# Mutational analysis of a minibinder against an MPN domain-containing protein

The target is an MPN domain-containing protein from Chloroflexota.

Target sequence, possibly a single domain of the protein: MVQIKQEFVDDMVAHAKADLPNECCGILAGPSGQVGKVYRMSNVEASPFRFSMDPVELGRVDAEAGDNGWDLQVIYHSHTGSEAYPSDTDVRIAGGTAALWPDVRYVLVSLMDMDNPVVRIFQIADGAVIEEPLEVV

Starting binder sequence: MSKMAKNLKANIEKALQSDDKFSALVEKFVAGGQLDEIRLFLEVLQDPKLRERVKSRPRVRAAVERLREAAR

Co-folded model of the target and the binder:
Amino acid sequence: MVQIKQEFVDDMVAHAKADLPNECCGILAGPSGQVGKVYRMSNVEASPFRFSMDPVELGRVDAEAGDNGWDLQVIYHSHTGSEAYPSDTDVRIAGGTAALWPDVRYVLVSLMDMDNPVVRIFQIADGAVIEEPLEVV
Amino acid sequence: MSKMAKNLKANIEKALQSDDKFSALVEKFVAGGQLDEIRLFLEVLQDPKLRERVKSRPRVRAAVERLREAAR
């Protein structure tokens, strides 16, 4: 279970809105079970339906988090026109990503209703999606 | 070596305990279609110890070829 300060939840929502009409993506890093920093990432797909993080940016984030003794706790992305739930494509991508970051959580930000953004957090393992309570602190 | 490359190497080493496990791991990367993850996998496989383990096992070699095809 990952505890996320309200300011970081707000940052992810703001990022999702800022990147419209494209999906946004990013990383939350911190000590075990916590978040110390939001890394807004470039979506190299530049698409309202798909995301892929910039590998140079990802390498820098991995190195910086490592220097702090932190792990990547969350990979987040937004859905511009659908609910905050992993798509079949999101689940397929997570299959490989899990070998890189086996303990990472996935946060979805839905802007399907711009006035009422929805933020949900999941584990994705072995093709299974398990929702967790979002612990806002 | 980056933390993500270290994690991947450990998972490759564990998967190489079985031809079926290694093939399943490759299929997860191919299905995910994330080109940079696939290329990292191939880069990690250049480790001399891993290359020797792959070289000696025809089914493992076939899985690596599927990974190379996906990287194109």
């Amino acid at each position: 279970m990952v505890q996320i300060k309200q300011e970081f939840v707000d940052d992810m929502v703001a990022h999702a809105k800022a990147d419209l009409p494209n999906e946004c993506c990013g990383i939350l890093a911190g000590p075990s079970g916590q978040v110390g920093k939001v890394y807004r990432m470039s979506n190299v797909e530049a698409s309202p339906f798909r995301f892929s993080m910039d590998p140079v940016e990802l390498g820098r984030v991995d190195a910086e988090a490592g220097d702090n003794g932190w792990d990547l706790q969350v990979i987040y992305h937004s859905h511009t026109g659908s609910e905050a739930y992993p798509s079949d494509t999101d689940v397929r991508i997570a299959g490989g990503t899990a070998a890189l970051w086996p303990d990472v959580r996935y946060v979805l930000v839905s802007l399907m209703d711009m006035d009422n953004p929805v933020v949900r957090i999941f584990q994705i393992a072995d093709g299974a999606v398990i929702e967790e309570p979002l612990e806002v602190v | 070596m980056s933390k993500m490359a270290k994690n991947l190497k450990a998972n490759i080493e564990k998967a190489l305990q079985s031809d079926d496990k290694f093939s399943a791991l490759v299929e997860k990367f191919v299905a995910g279609g994330q080109l940079d993850e696939i290329r990292l996998f191939l880069e990690v496989l250049q480790d001399p110890k891993l290359r020797e383990r792959v070289k000696s096992r025809p089914r493992v070699r076939a899985a690596v070829e599927r990974l190379r095809e996906a990287a194109r």

All structures and effects described here are computed predictions rather than measurements, and real binding may differ.

## 1. Met4Leu

Once Met4Leu is in place, the binder is predicted to hold the target far more loosely. In the starting design, Met4 of binder helix 1 rests against target Trp101 and makes a backbone hydrogen bond to target Asp62. With leucine, no reliable binding arrangement emerges. Leucine retains the backbone group, so the likely problem is that its shorter, branched side chain fits the tryptophan less well than flexible methionine. The starting design remains the parent sequence.

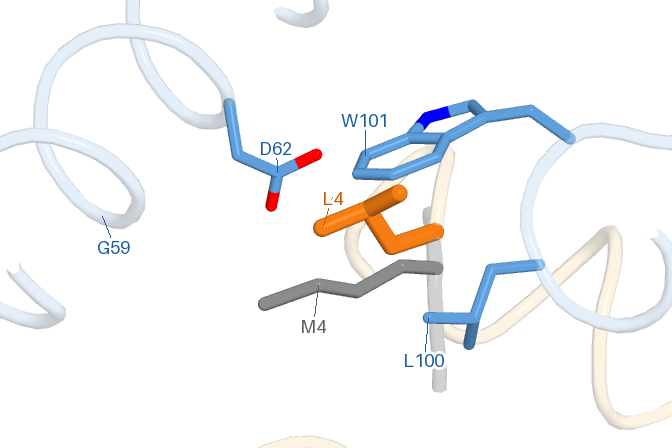
Met4Leu, with the old side chain in gray, the new one in orange, and target Gly59, Asp62, Leu100 and Trp101 in blue. Only one of the repeated predictions is pictured each time, with dashes for its possible hydrogen bonds; the text follows the consensus of the predictions, so the two can differ.

## 2. Gly32Trp

In the prediction, Gly32Trp appears to compromise binding severely. Gly32 of binder helix 2 only grazes target Arg92 and Ile93, and the tryptophan variant cannot be placed on the target with any certainty. The helix probably approaches too closely here to accommodate an indole ring, and glycine is retained.

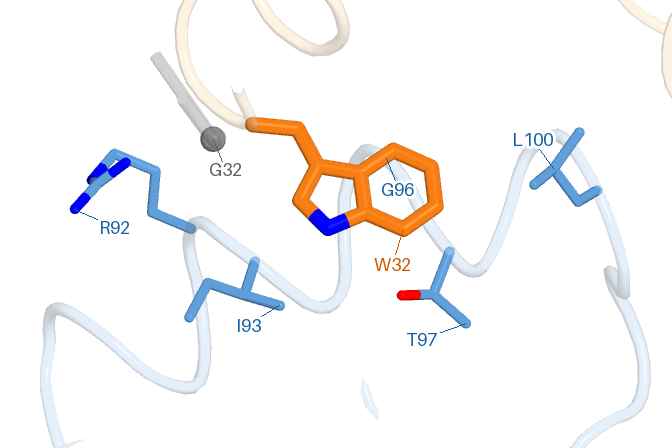
Gly32Trp with target Arg92, Ile93, Gly96, Thr97 and Leu100.

## 3. Arg39Tyr

According to the model, Arg39Tyr probably enhances recognition of the target. Neither residue at this helix 3 position makes a lasting contact with it. Elsewhere, however, binder Asn7 gains packing against target Pro102, and binder Leu40 against target Leu100. The benefit therefore seems indirect, perhaps reflecting a change in how the helices settle on the surface. Tyr39 enters the parent sequence.

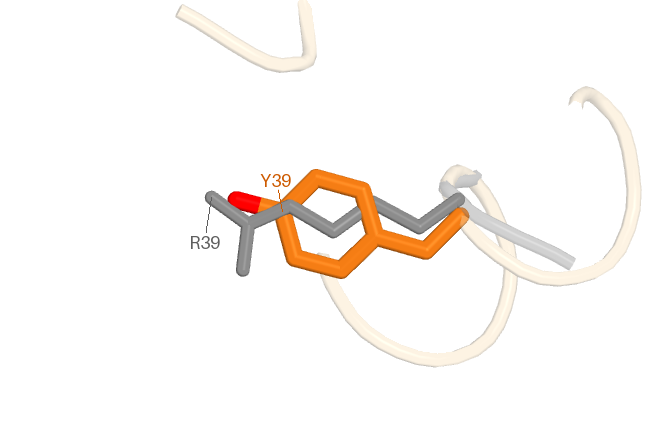
Arg39Tyr, with no target residue near enough to be drawn.

## 4. Met1Arg and Asp36Met

As a result of Met1Arg and Asp36Met, predicted affinity increases. The binder's first residue has no persistent target contact in either form. In helix 3, Asp36 touches target Pro55, whereas Met36 reaches both Pro55 and Leu58, a nonpolar patch that should suit methionine better than a carboxylate.

Near the binder's amino terminus, Ser2 gains a hydrogen bond to target Asp62, and Met4 gains packing against the same residue. Contacts thus appear near both mutations, and neither can be credited separately. Both are carried forward.

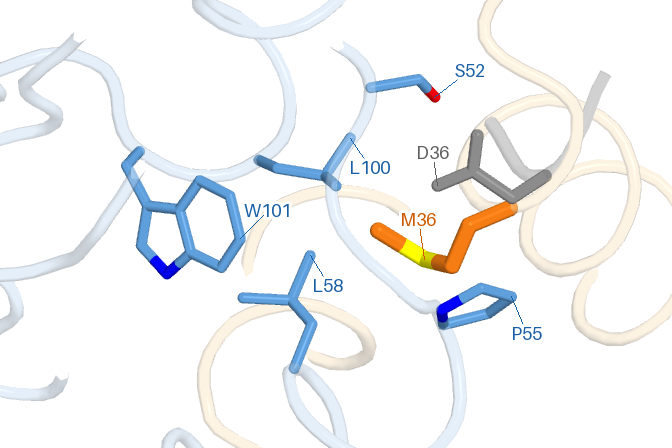
Asp36Met with target Ser52, Pro55, Leu58, Leu100 and Trp101.

## 5. Lys28Ser and Ala31Glu

For Lys28Ser with Ala31Glu, the prediction is greatly reduced binding. In helix 2 of the parent sequence, Lys28 lies against target Gly95 and Ala31 against target Arg92. The double variant has no well-defined bound position. It removes a positive charge and adds a negative one a turn away, but this step alone cannot apportion the loss. The pair is discarded.

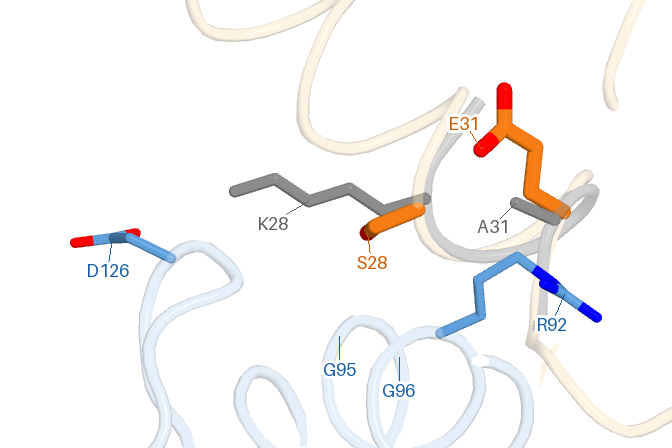
Lys28Ser and Ala31Glu with target Arg92, Gly95, Gly96 and Asp126.

## 6. Glu43Met

With Glu43Met introduced, the binder is expected to bind more loosely. This helix 3 position forms no stable target contact as either glutamate or methionine, so the contacts do not explain the loss. Glu43 stays.

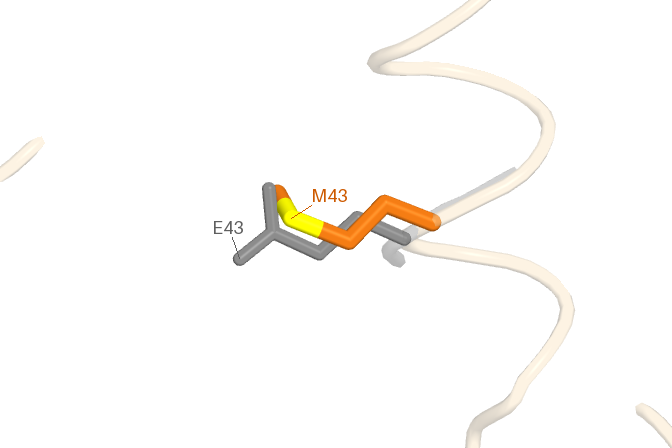
Glu43Met, with no target residue within drawing range.

## 7. Ala31Glu

In the computed complex, Ala31Glu alone appears to weaken binding sharply. Binder Ala31 sits against target Arg92, while glutamate hardly meets it. An acid beside an arginine might be expected to form a salt bridge, yet none appears. The site seems to favor the close fit of a methyl group over a complementary charge, and alanine is kept.

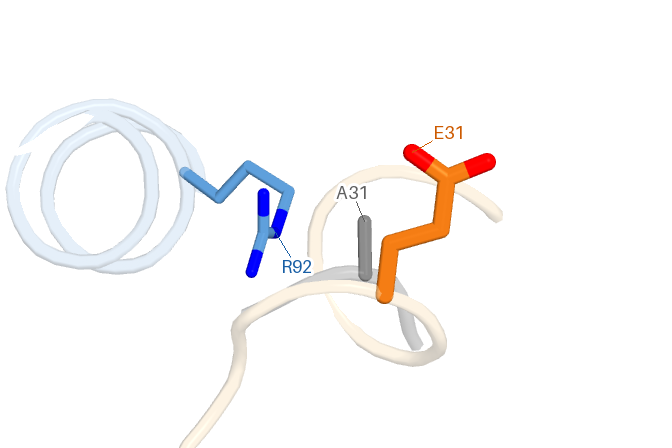
Ala31Glu with target Arg92.

## 8. Lys28Ser

The model indicates that Lys28Ser alone probably impairs recognition, though less than the pair in step 5. Binder Lys28 packs against target Gly95, whereas serine only brushes target Arg92, Gly95 and Gly96. Glycines leave the target's backbone exposed, and the long lysine chain plausibly covers it better than serine can. The parent sequence is unchanged.

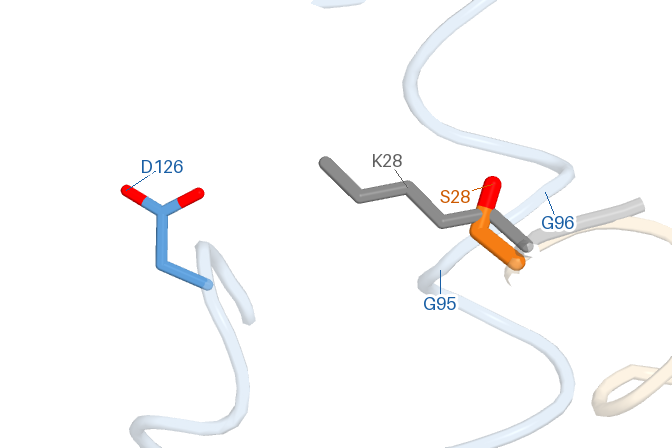
Lys28Ser with target Gly95, Gly96 and Asp126.

## 9. Lys28Ser and Gly32Met

When Lys28Ser is combined with Gly32Met, predicted affinity falls steeply. In the parent sequence, Lys28 meets target Gly95 and Gly32 skims target Arg92 and Ile93, but the variant finds no dependable placement. The loss exceeds that of Lys28Ser alone, suggesting that bulk at position 32 adds to the damage, in line with step 2. Neither mutation is retained.

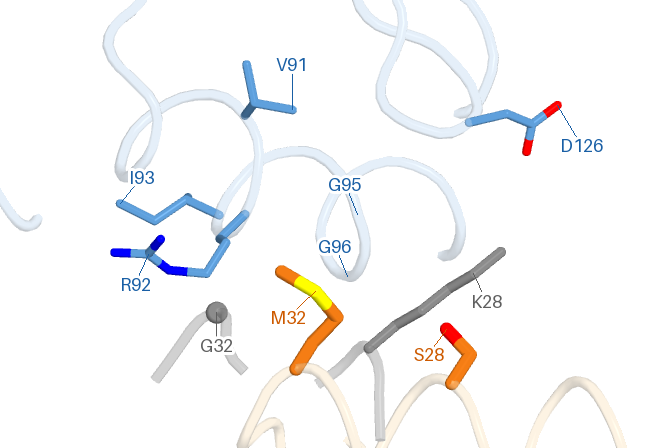
Lys28Ser and Gly32Met, laid onto the parent's pose, with target Arg92, Ile93, Gly95, Gly96 and Asp126.

## 10. Ala31Val and Glu37Phe

For Ala31Val with Glu37Phe, the predicted result is much weaker binding. Valine preserves the contact of binder position 31 with target Arg92. Glu37, in binder helix 3, hydrogen-bonds to both the backbone and the side chain of target Thr97, and lies against Thr97 and Leu100. Phenylalanine keeps this packing and extends it to target Trp101, but cannot make those hydrogen bonds. Binder Met4 gains contact with target Leu58, while binder Phe29 and Leu40 both lose target Leu100.

The new nonpolar contacts may not repay the loss of a polar anchor. However, branched valine could also crowd helix 2, and the two effects are not separated. Both mutations are rejected.

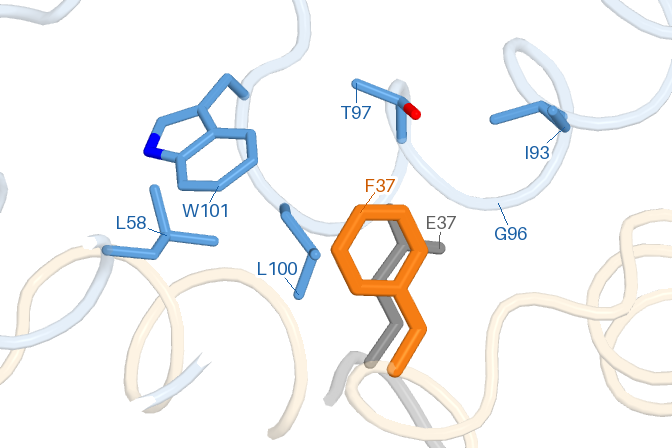
Glu37Phe with target Leu58, Ile93, Gly96, Thr97, Leu100 and Trp101.

## 11. Asn11Ser

Once Asn11Ser is made, the binder is predicted to bind more tightly. At this helix 1 position, asparagine and serine both touch target Ala99 and hydrogen-bond to its backbone, so the contacts offer no clear explanation. Serine may simply make the same bond with less bulk and less flexibility to lose. Ser11 joins Arg1, Met36 and Tyr39 in the parent sequence.

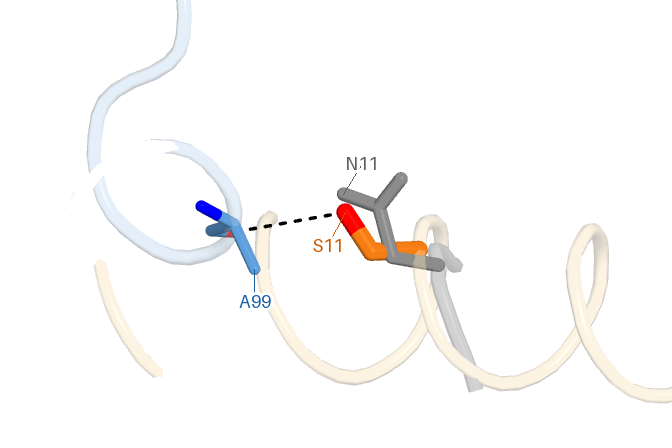
Asn11Ser with target Ala99.

## 12. Ala31Glu in the Ser11 background

Modelled on the updated parent sequence, Ala31Glu again appears to compromise binding heavily. The packing of alanine against target Arg92 gives way to a marginal contact. In addition, binder Glu37 loses its packing against target Thr97 and its hydrogen bond to that residue's backbone. A poor fit on helix 2 may therefore disturb helix 3 as well. The mutation is dropped.

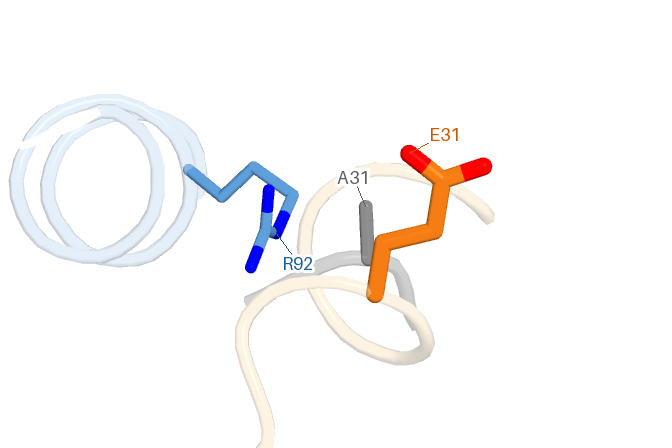
Ala31Glu beside target Arg92.

## 13. Lys28Ser in the Ser11 background

According to the model, Lys28Ser probably impairs recognition, this time by a wide margin. Binder Lys28 here forms a salt bridge with target Asp126, which is present in the starting design but not in the parent sequence of step 8. Serine keeps contact with target Gly95 and gives up the bridge, which may explain the larger penalty. Binder Gln34 also loses its packing against target Ile93, and binder Glu37 its hydrogen bonds to target Thr97. Lysine is retained.

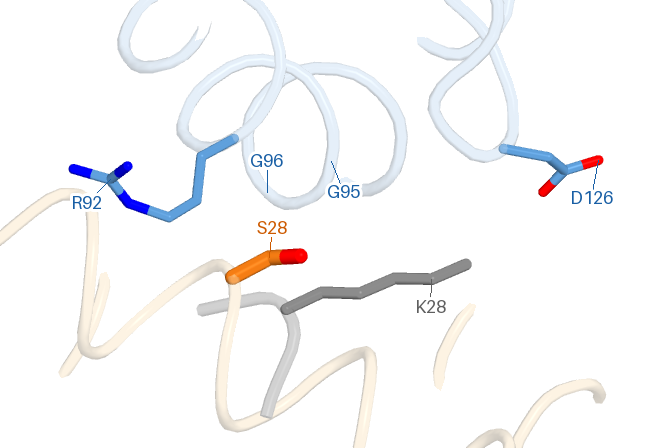
Lys28Ser with target Arg92, Gly95, Gly96 and Asp126.

## 14. Gly32Met

As a result of Gly32Met alone, computed affinity decreases greatly. Where glycine scarcely reaches target Arg92 and Ile93, methionine presses against target Ile93, Gly96 and Thr97. Its neighbors in the binder lose ground: Phe29 leaves target Leu100, Gln34 leaves target Ile93, and Glu37 no longer bonds to the backbone of target Thr97. The side chain seems to act as a wedge, making contacts of its own while displacing more useful ones. Gly32 stays.

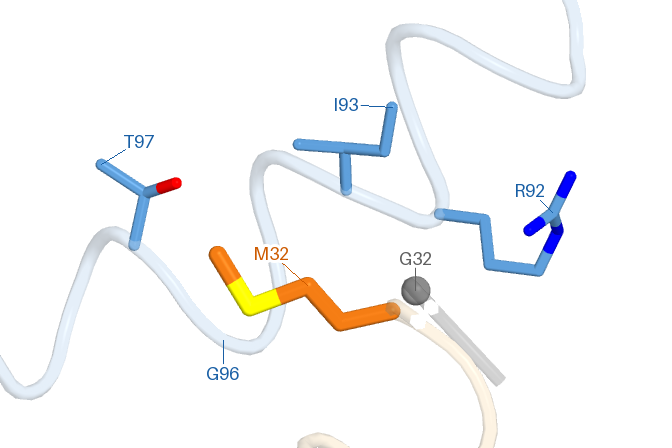
Gly32Met with target Arg92, Ile93, Gly96 and Thr97.

## 15. Lys28Glu

For Lys28Glu, the prediction is a large reduction in binding. Glutamate still lies against target Gly95, but the salt bridge to target Asp126 is gone, and the two acids may repel. As in step 13, binder Gln34 parts from target Ile93 and binder Glu37 loses its hydrogen bonds to target Thr97. Since neither serine nor the longer glutamate can replace lysine, positive charge probably matters alongside reach. The parent sequence stands.

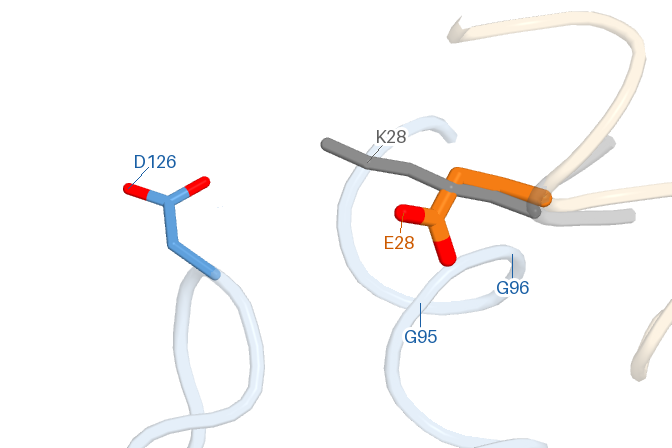
Lys28Glu with target Gly95, Gly96 and Asp126.

## 16. Lys28Ser and Gly32Met in the Ser11 background

With Lys28Ser and Gly32Met both present, the binder is expected to bind far more loosely. Lys28 previously engages target Gly95 and Asp126, and Gly32 lightly touches target Arg92 and Ile93, but no credible complex is now obtained. Each mutation is strongly unfavorable by itself in this background, and shrinking one side chain evidently does not compensate for enlarging the other. Neither is kept.

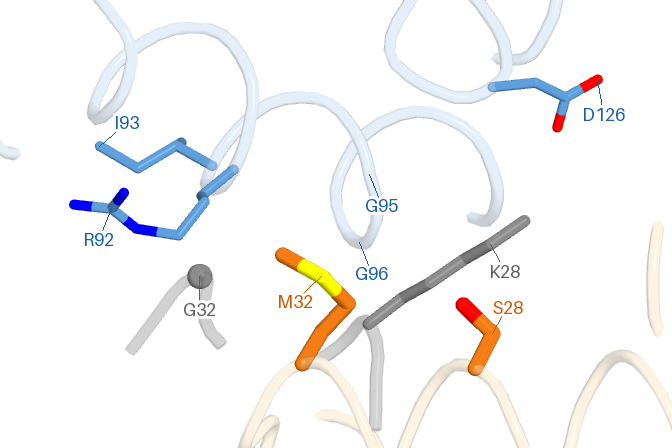
Lys28Ser and Gly32Met, superimposed on the parent's pose, with target Arg92, Ile93, Gly95, Gly96 and Asp126.

## 17. Gln34Lys

In the prediction, Gln34Lys appears to weaken binding. Gln34, in the binder loop between helices 2 and 3, hydrogen-bonds to target Ser52 and rests on target Ile93. Lysine preserves both interactions and adds a hydrogen bond to the backbone of target Phe51. However, binder Glu37 loses its bond to the backbone of target Thr97, which may be worth more than the one gained. Glutamine is retained.

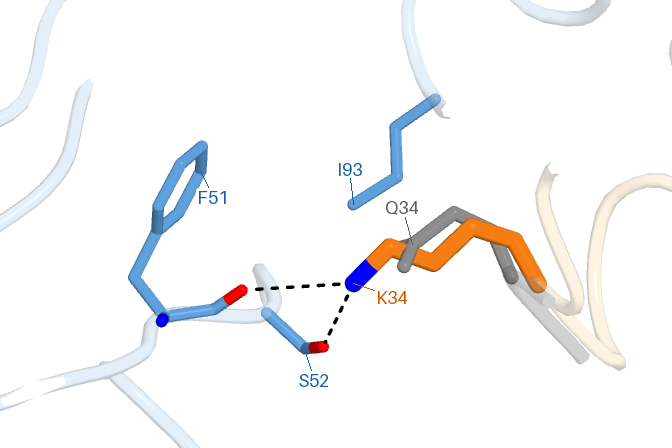
Gln34Lys with target Phe51, Ser52 and Ile93.

## The resulting design and the target's preferences

The best design is the parent sequence established in step 11. It carries Met1Arg, Asn11Ser, Asp36Met and Arg39Tyr, has a confidently modelled interface, and is predicted to bind far better than the starting design.

Final binder sequence: RSKMAKNLKASIEKALQSDDKFSALVEKFVAGGQLMEIYLFLEVLQDPKLRERVKSRPRVRAAVERLREAAR

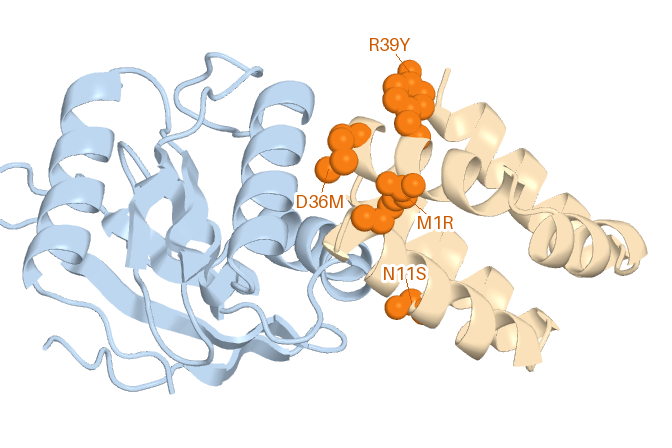
The whole final complex, with the target in pale blue, the binder in pale orange and the side chains that differ from the start as orange spheres.

The predictions favor a binder that covers the target from Arg92 to Pro102, with nonpolar side chains gathered around target Leu100. Binder Met4, Leu8, Phe29 and Leu40 supply these, and Met36, introduced together with Arg1, extends the coverage to target Pro55 and Leu58. Position 4 prefers methionine to leucine. On helix 2, the predicted preference is for very small residues, Ala31 and Gly32, opposite target Arg92 and Ile93.

Polar contacts surround this packing. The model favors lysine at binder position 28, within reach of target Asp126, and serine at position 11 against the backbone of target Ala99. It also favors preserving the hydrogen bonds from binder Glu37 to target Thr97, as many weaker variants lose at least the backbone bond. Binder Ser2, Lys3, Asn7 and Gln34 add links to target Asp62, Asp71, the Leu100 backbone and Ser52, respectively. Away from direct contact, Tyr39 and Glu43 are preferred for reasons that remain unclear.

The predictions argue against bulk at position 32, glutamate at 31, and a short or acidic residue at 28. They likewise disfavor new contacts that come at the expense of those already made with target Thr97 and Leu100.